# Fitting a nanobody to a haloarchaeal lyase

A histidine on a loop, flanked by leucine and proline, marks this site on L-malyl-CoA/beta-methylmalyl-CoA lyase (citE1) from Haloarcula marismortui. All structures and binding effects here are computed, not measured.

Target sequence: MTRLCRTFQTAPAAIPNDNSAKFLVSGLTSKGFQAPDWLVPDIEDGTAPSMKDEAVDNIIEHIPDHADDFAGDILPRVEWAYDDANARERGIEQVTRLAEAVGEELDGFVFPKVGRLDDVRDAAGVIADAERDAGLPEGTLEMAIILETAPGRSDLREICQYATDSRLSGLVFGPVDYTAELGGRTLDGERPRWDGLLEALSNETSAADIVAIGGPFDQLFHERAGVTYYNAEGYADQVAYEATIGIDGSWSLHPKQTEQANRIHMPTVEEMERDLHKIESFNEAKREGTGAVVVDGQMVDEATYKNFANTVKTVRAIDETHPAQTEAYYDDDLLARARDVELIFG

Starting nanobody: QVQLVESGGGMVQPGGSLRLSCAASGFTFSSYEMSWVRRAPGKGPEWVSTISSSGGSTSYADSVKGRFTISRDNAKNTLYLQMNSLKPEDTALYYCARGFKTYYHGTLRYGMDVWGQGTQVTVSS

Structure prediction before any mutation:
């Protein structure tokens, strides 16, 4: 079963406003299809340098009030950088404070700007030390990292292989910092797409049975004649491409993006009907005999059955966390079939 | 479902007045900034005015400042635009729009994510 992560929503943990926790609380209280699978209270790039301590204070203050009602996972993004000892020192302090104060309510941490495998091991060690100091069972807090450095990209395979027996559960692509580190340029307004990197990310994370998450889409608006419009189509195009190549989730900068990405990452009604039909037909044939069967002109055996079972497992994971979403998206009869079908293989 | 429905448009002579209304449903109206935007024939959209969620802060395009007044009644889920001293250049389809805010890389960004179908205002002699 794949860990649920259709959406990775960053929300600044502090902003220069009388209500500095405004976006953090908005994320924690999100409803319906605007509720992310992963909420990322952002101490790092989403929060101004002068407000990092306030961001930590806001997380400590507001998580206990909302965590029981938030269905998804909560993973703050702390400061870190493989080549900046001061950023690492601040990140260590942030993890330590957060684990002590609210570690029972958090699901893990996100580390930006990681380097080679040794740096990833160092980051995991920071979490392990914080768990011990806070009295939390080992492995309580997960780790996700942002792949956005040249050394990190160079060790992608090794980092994913490390995940097999570690707290590392996901890799997230950071295109802006990655492009800058490589010396890349934006020419004539064109941004690099990094499609090859995204495909490699999908491949290596799949081999390690961990999640891959695409990078942010920061072209949030169209602007014309003093009017600023939300760029719904641009984001939808990026999320659809990510889903097509097997990226598990999408980075969201706002609940509106979260709603789009959650919906796009749902198995479609057509996919559900197709795959349930093949599973149900195989299960019936198995009870009456054995071996592979042909359903709608396709041989169904153990290997192909597992592909159809993945659709059902995905819907069940969403349904367990967000039943209001699945109940709104699928017909009652279709959803009941997905909930009830026996998965003989898979 | 989020819905915005404009009304109150019509034909008026130069110097005249009109009051536009926008009925909102399907969301918590009092939590959102709201805007008026207009589109003249053959032109792109032009921002007209914005009002804060509480109604305590307003802003206007230079072309309408002093002549137009935006207001809202949060108890009735309704946005208004009082248009006085109308000119032929005010002729346009007027839309009500819901505000969309985000904070990204140290900057508070504003935009609009939901629009009504618009109400036509025609100013001609």
């Amino acid at each position: 079963m794949t860990r649920l992560c259709r959406t990775f929503q960053t929300a600044p943990a502090a902003i220069p406003n009388d209500n500095s926790a405004k976006f953090l609380v908005s994320g924690l209280t999100s409803k319906g299809f605007q509720a992310p699978d992963w909420l990322v209270p952002d101490i790092e790039d989403g929060t101004a340098p002068s407000m990092k301590d306030e961001a930590v204070d806001n997380i400590i203050e507001h998580i206990p009030d909302h965590a029981d009602d938030f269905a998804g996972d909560i993973l703050p993004r702390v400061e870190w950088a493989y080549d900046d000892a001061n950023a690492r020192e601040r990140g260590i302090e942030q993890v330590t404070r957060l684990a002590e104060a609210v570690g029972e309510e958090l699901d893990g941490f996100v580390f930006p700007k990681v380097g080679r495998l040794d740096d990833v091991r160092d980051a995991a060690g920071v979490i392990a030390d914080a768990e011990r100091d806070a009295g939390l069972p080992e492995g309580t807090l997960e780790m996700a990292i942002i792949l956005e450095t040249a050394p990190g990209r160079s060790d992608l395979r090794e980092i994913c292989q490390y995940a097999t027996d570690s707290r590392l559960s996901g890799l997230v692509f950071g295109p802006v910092d990655y492009t800058a580190e490589l010396g890349g340029r934006t020419l004539d307004g064109e941004r690099p797409r990094w499609d090859g990197l995204l495909e490699a990310l999908s491949n290596e994370t799949s081999a390690a049975d961990i999640v891959a998450i695409g990078g942010p889409f920061d072209q949030l608006f169209h602007e014309r004649a003093g009017v600023t419009y939300y760029n719904a189509e641009g984001y939808a195009d990026q999320v659809a491409y990510e889903a097509t190549i097997g990226i598990d989730g999408s980075w969201s900068l706002h609940p509106k993006q979260t709603e789009q990405a959650n919906r796009i990452h749902m198995p479609t009604v057509e996919e559900m009907e197709r795959d349930l039909h093949k599973i149900e037909s195989f299960n019936e044939a198995k009870r009456e005999g054995t071996g592979a069967v042909v359903v709608d002109g396709q041989m169904v055996d153990e290997a192909t059955y597992k592909n159809f079972a993945n659709t059902v497992k995905t819907v069940r994971a969403i349904d367990e966390t967000h039943p209001a979403q699945t109940e709104a998206y699928y017909d009652d009869d279709l959803l009941a079939r997905a909930r009830d079908v026996e998965l003989i293989f898979g | 479902q989020v819905q915005l429905v404009e009304s109150g448009g019509g034909m008026v002579q130069p110097g005249g007045s009109l009051r536009l209304s926008c009925a909102a449903s399907g969301f918590t109206f009092s939590s959102y900034e709201m805007s008026w935007v207009r589109r003249a024939p053959g032109k792109g959209p032009e921002w007209v005015s914005t009002i804060s969620s509480s109604g305590g802060s307003t802003s206007y395009a230079d072309s309408v400042k002093g002549r137009f007044t935006i207001s809202r009644d949060n108890a009735k889920n309704t946005l208004y635009l009082q248009m006085n001293s109308l000119k032929p250049e005010d002729t346009a389809l007027y839309y009500c729009a819901r505000g969309f805010k985000t904070y990204y890389h140290g900057t508070l960004r504003y935009g609009m994510d939901v629009w009504g179908q618009g109400t036509q205002v025609t100013v001609s002699s």

Numbering runs sequentially along each chain rather than by an antibody scheme. Every swap lies in the binder's third complementarity-determining loop, CDR3, and the contact partners named belong to the target. Each design is compared with the parent sequence, the best one so far.

## Design 1

Binder His105 grazes target Asp45, Thr107 has no stable partner, and Arg109 rests on target Phe221. How does His105Ser+Thr107Arg+Arg109His look for binding?

Unremarkable, with predicted binding about unchanged, so the parent sequence stays. His109 still meets target Phe221, while Ser105 and Arg107 hold no contacts, suggesting that little is gained or lost.

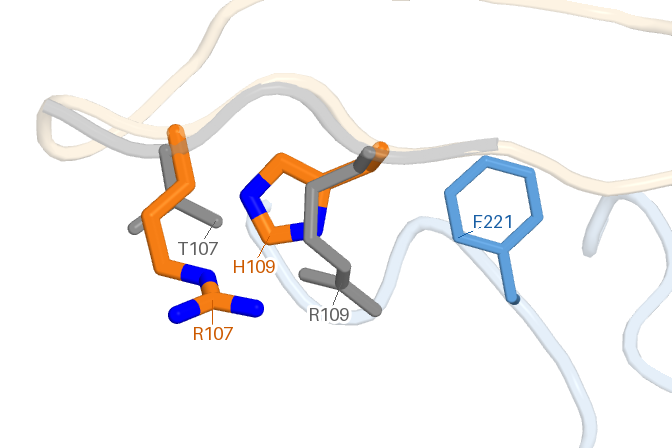
Arg109His and Thr107Arg with target Phe221, showing old side chains in gray, new ones in orange and target residues in blue. Dashes in these pictures mark polar contacts in a single prediction; a bond that most other predictions lack is treated as absent in the text.

## Design 2

Binder Tyr103 lies against target Pro12, Ile15, Pro16 and Phe23, and Gly111 brushes target Phe221 and Thr228. How is binding affected by Tyr103Ile+Gly111Asn?

Very negatively, the prediction says. No reliable pose emerges, so contacts cannot explain the loss. Removing either the aromatic ring or the flexible glycine could be responsible.

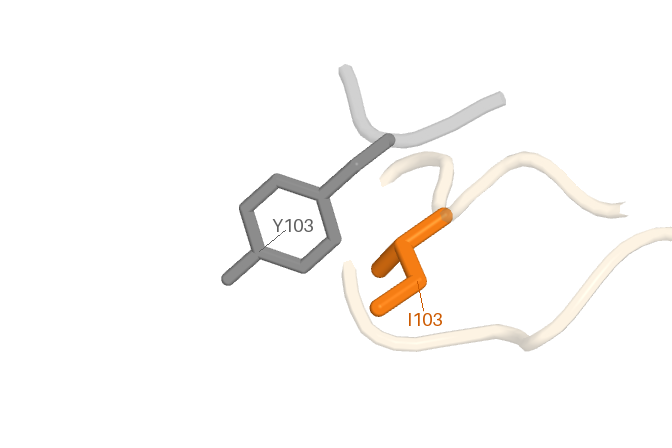
Tyr103Ile, with the old binder laid onto the new pose and no target residue near enough to draw.

## Design 3

Binder Gly99 has no lasting contact, His105 skims target Asp45, and Gly111 skims target Phe221 and Thr228. How does Gly99Val+His105Ser+Gly111Ser stack up against the parent sequence?

Far behind it in predicted binding, again with an uncertain pose. Both designs replacing Gly111 fare badly, hinting that the loop needs glycine's small size or backbone freedom, though neither isolates it.

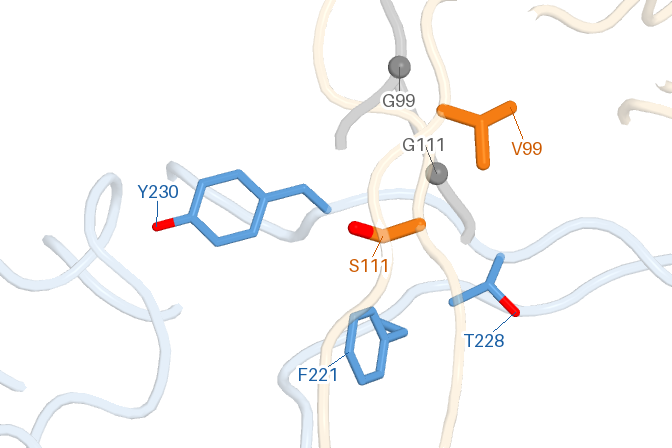
Gly111Ser and Gly99Val with target Phe221, Thr228 and Tyr230.

## Design 4

Binder Tyr103 covers target Pro12, Ile15, Pro16 and Phe23, while His105 only just reaches target Asp45. How does Tyr103Trp+His105Ser look?

Promising: predicted binding improves, and both swaps carry forward. Trp103 covers the same four residues, and Ser105 has no regular partner. The broader ring may suit this nonpolar patch, although the serine could also contribute.

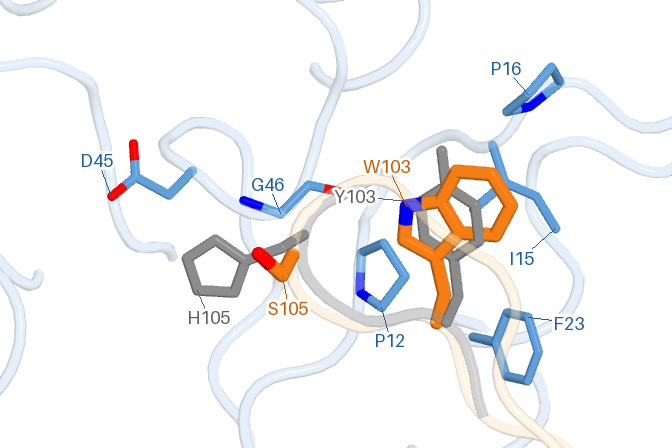
Tyr103Trp and His105Ser with target Pro12, Ile15, Pro16, Phe23 and Asp45.

## Design 5

Binder Thr102 touches target His254, Tyr104 meets target Asp218 and Leu253, and Leu108 meets target Phe23. How is binding affected by Thr102His+Tyr104His+Leu108Tyr?

Negatively, as modelled. His102 makes only glancing contacts, His104 hydrogen-bonds to target Asp218, and Tyr108 meets target Pro16. The binder shifts, gaining hydrogen bonds through its Ser31 but losing packing against target Tyr230 and Pro12. The new bonds apparently fail to repay that loss.

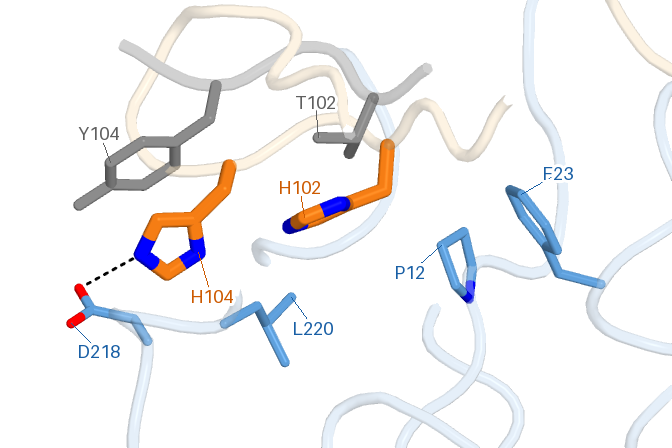
Thr102His and Tyr104His with target Pro12, Phe23, Asp218 and Leu220, the old binder overlaid on the new pose.

## Design 6

Binder Trp103 occupies the nonpolar patch around target Phe23, and Tyr104 leans on target Asp218 and Leu253. How does Trp103Tyr+Tyr104Trp compare with the parent sequence?

It falls behind in computed binding. Tyr103 retains the patch, and Trp104 adds target Pro216 to its predecessor's partners. The contacts alone do not explain the decline.

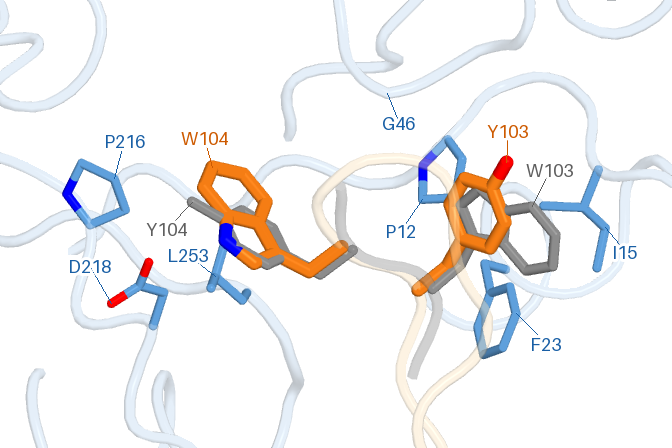
Trp103Tyr and Tyr104Trp with target Pro12, Phe23, Pro216, Asp218 and Leu253.

## Design 7

Binder Lys101 grazes target Phe23 and His254, Trp103 covers the nonpolar patch, and Tyr104 meets target Asp218 and Leu253. How does Lys101Glu+Trp103Tyr+Tyr104Arg look for binding?

Poor; predicted binding deteriorates. Tyr103 keeps the patch, Glu101 forms a salt bridge with target Lys22, and Arg104 forms another with target Asp218. Charged groups must shed water to pair, so these bridges may not offset the lost aromatic surface.

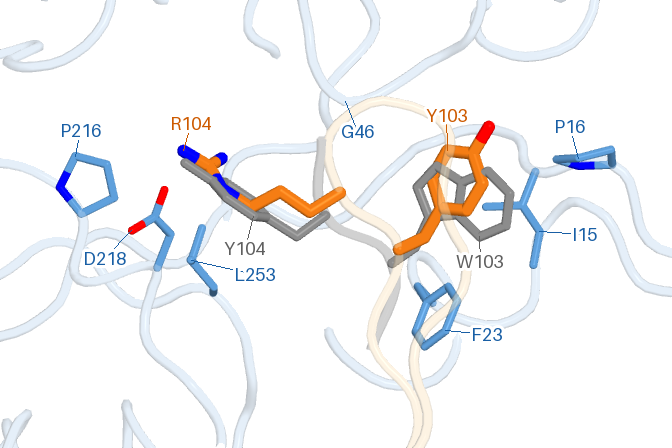
Trp103Tyr and Tyr104Arg with target Ile15, Pro16, Phe23, Asp218 and Leu253.

## Design 8

Binder Thr102 sits against target His254, and Tyr104 against target Asp218 and Leu253. What does Thr102Ser+Tyr104Val do to binding?

It is predicted to weaken it. Ser102 hydrogen-bonds to the backbone of target Leu253, while Val104 trades target Asp218 for Leu220. Binder Asp113 also loses its salt bridge to target Lys256. The smaller side chains may seat the loop less well.

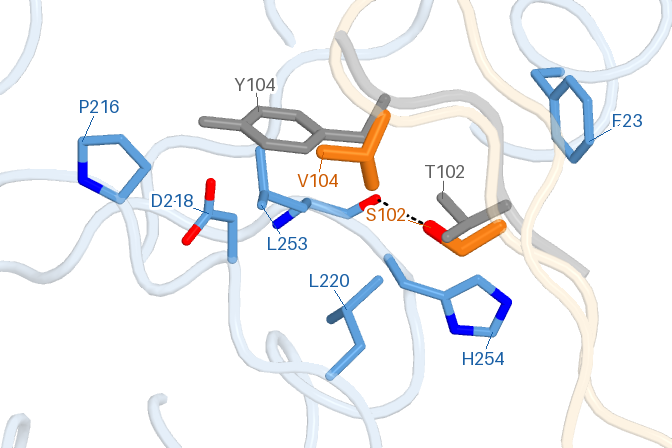
Thr102Ser and Tyr104Val with target Asp218, Leu220, Leu253 and His254.

## Design 9

Binder Lys101 brushes target Phe23 and His254, Thr102 touches that histidine, Trp103 covers the nonpolar patch, and Thr107 lacks a partner. How does Lys101Glu+Thr102Leu+Trp103Tyr+Thr107Lys stack up against the parent sequence?

Ahead of it in predicted binding, so all four swaps carry forward. Glu101 pairs with target Lys22, Leu102 contacts target Leu220 and His254, Tyr103 holds the patch, and Lys107 stays free. Design 7 shares two of these swaps, so leucine's packing or keeping Tyr104 may account for the difference.

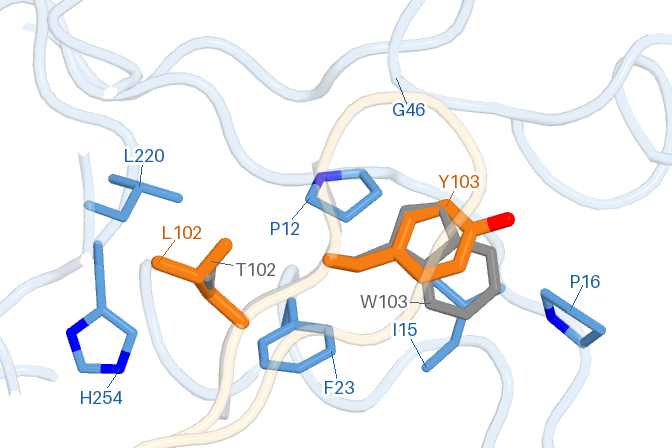
Trp103Tyr and Thr102Leu with target Pro12, Ile15, Phe23, Leu220 and His254.

## Design 10

Binder Leu102 touches target Leu220 and His254, while Ser105 and Lys107 have no consistent partners. How does Leu102Val+Ser105Arg+Lys107Thr look?

Unremarkable: computed binding is roughly level, and the parent sequence stays. Val102 keeps leucine's partners, and Thr107 remains free. Arg105 forms a salt bridge with target Asp45, yet the design gains nothing evident, perhaps because water competes for those charges.

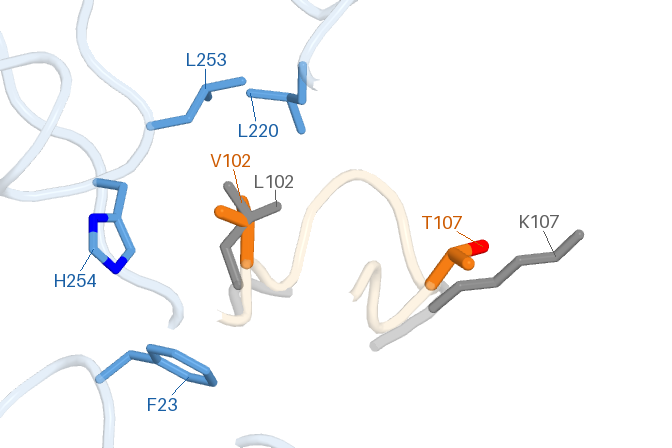
Leu102Val and Lys107Thr with target Phe23, Leu220, Leu253 and His254.

## Design 11

Binder Phe100 nestles among target Phe221, Tyr230, His254 and Lys256. Tyr104 meets target Asp218 and Leu253, and Tyr110 grazes target Phe221 and Thr228. How is binding affected by Phe100Glu+Tyr104His+Tyr110His?

Negatively, by a large predicted margin. Both new histidines keep the old contacts. Glu100 hydrogen-bonds to target His254 but loses target Tyr230. Burying a charge where a ring sat is a likely cost, though it is not tested alone.

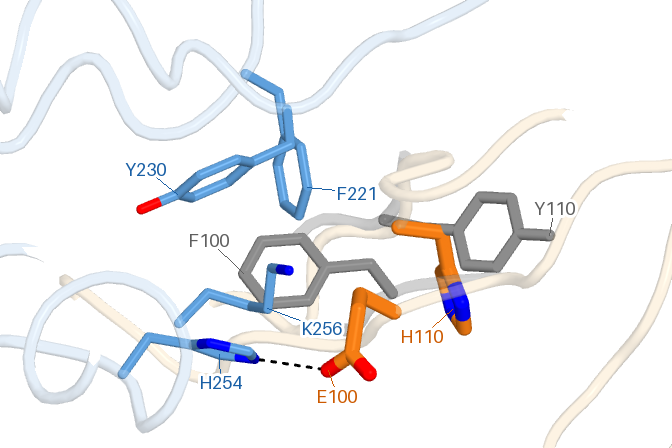
Phe100Glu and Tyr110His with target Phe221, Tyr230, His254 and Lys256.

## Design 12

Binder Phe100 and Tyr104 sit as just described, Met112 pairs its backbone with target Thr228 and Tyr230, and Val114 skims target Lys256. Where does Phe100Val+Tyr104Ser+Met112Thr+Val114Trp stand against the parent sequence?

Behind it in modelled binding. Val100 keeps the same neighbours and Thr112 preserves the backbone pairing, but Ser104 only brushes target Leu220 and Trp114 finds no partner. Losing two rings from the interface plausibly thins the packing.

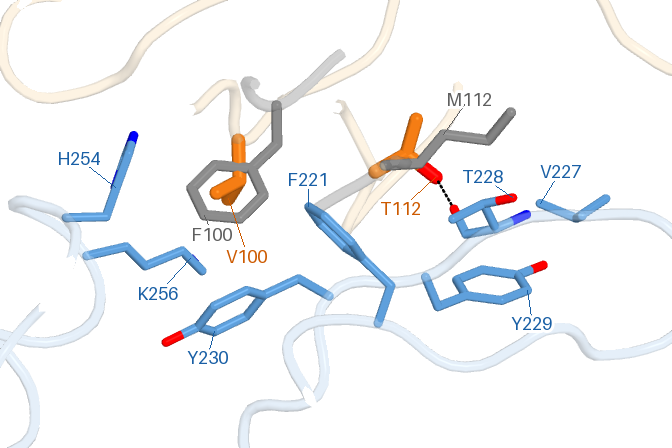
Phe100Val and Met112Thr with target Phe221, Thr228, Tyr230, His254 and Lys256.

## Design 13

Binder Leu102 rests on target Leu220 and His254. How does Leu102Trp look for binding?

Very poor; predicted binding deteriorates sharply. Trp102 adds target Phe221, but binder Arg109 loses that same residue, and binder Met112 loses its backbone hydrogen bond to target Tyr230. This lone swap probably wedges in too much bulk.

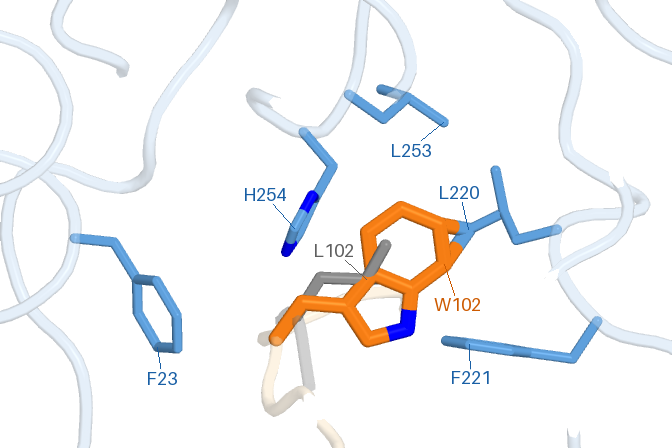
Leu102Trp with target Phe23, Leu220, Phe221, Leu253 and His254.

## Design 14

Binder Phe100 contacts target Phe221, Tyr230, His254 and Lys256. Glu101 pairs with target Lys22, Leu102 meets target Leu220 and His254, and Lys107 is free. How is binding affected by Phe100Trp+Glu101Lys+Leu102Thr+Lys107Thr?

Positively, by prediction, and this becomes the parent sequence. Trp100 contacts target Phe23, Phe221, His254 and Pro255, while the other three touch little or nothing. The pose shifts: binder Ser31 and Tyr32 in CDR1 reach target Lys22, and binder Tyr103 leaves target Pro12 and Ile15. Three swaps restore starting residues, so the larger ring is the likeliest cause.

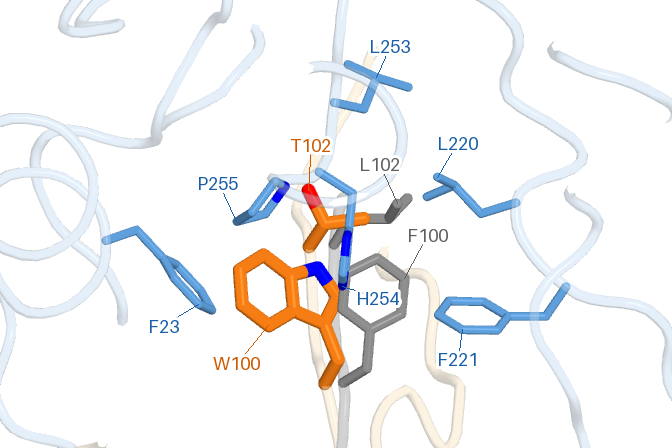
Phe100Trp and Leu102Thr with target Phe23, Phe221, His254 and Pro255, the old binder overlaid on the new pose.

## Design 15

Binder Trp100 lies among target Phe23, Phe221, His254 and Pro255, Thr102 has no firm contact, and Tyr110 brushes target Phe221 and Thr228. How does Trp100Phe+Thr102Met+Tyr110Thr stack up against the parent sequence?

Slightly behind it in predicted binding. Phe100 regains its earlier partners, Met102 packs widely, including on target Leu220, Phe221 and Leu253, and Thr110 remains peripheral. The pose shifts and CDR1 releases target Lys22. Flexible methionine may partly compensate for the smaller ring at 100.

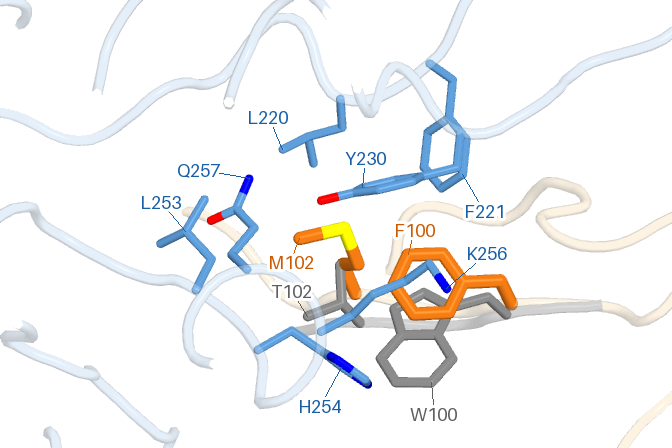
Trp100Phe and Thr102Met with target Leu220, Phe221, Tyr230 and His254, the old binder overlaid on the new pose.

## What the target wants

The best overall is design 14: QVQLVESGGGMVQPGGSLRLSCAASGFTFSSYEMSWVRRAPGKGPEWVSTISSSGGSTSYADSVKGRFTISRDNAKNTLYLQMNSLKPEDTALYYCARGWKTYYSGTLRYGMDVWGQGTQVTVSS

It differs from the start only by Phe100Trp+His105Ser, yet its predicted binding is far better. Confidence in the modelled interface is moderate.

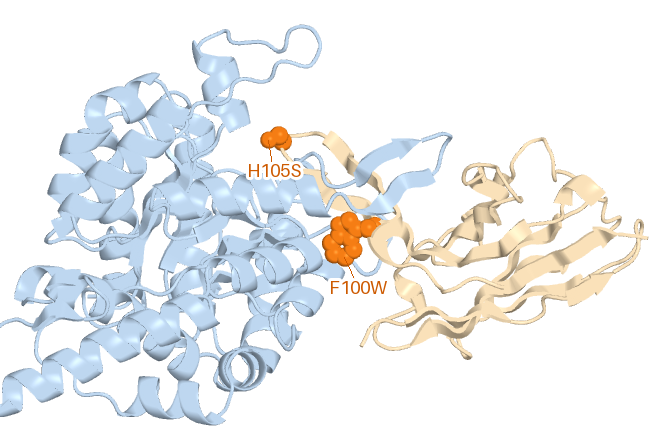
The final complex, with the target pale blue, the binder pale orange and side chains that differ from the start as orange spheres.

The predictions favor an interface carried by aromatic CDR3 residues. Binder position 100 suits a large ring, apparently tryptophan best, against target Phe221 and His254. Position 103 accepts tyrosine or tryptophan in the earlier pose, and its tyrosine finishes against target Asp45 through Ala48. Binder Tyr104 covers target Pro216, Asp218 and Leu253; every design replacing it falls behind, though always with other swaps present.

Around these rings, binder Arg109 forms a salt bridge with target Asp218, while binder Met112 and Asp113 hydrogen-bond to target Thr228 and His254, respectively. The binder's framework residues Val37, Pro45 and Trp115 give target Val227 nonpolar cover, and CDR1 rests on target Lys22.

The predictions also favor a modest side chain at binder position 102, such as threonine, valine or leucine, and argue strongly against tryptophan there. More tentatively, they discourage a negative charge at 100, replacing Gly111, and giving up aromatic packing for a new salt bridge.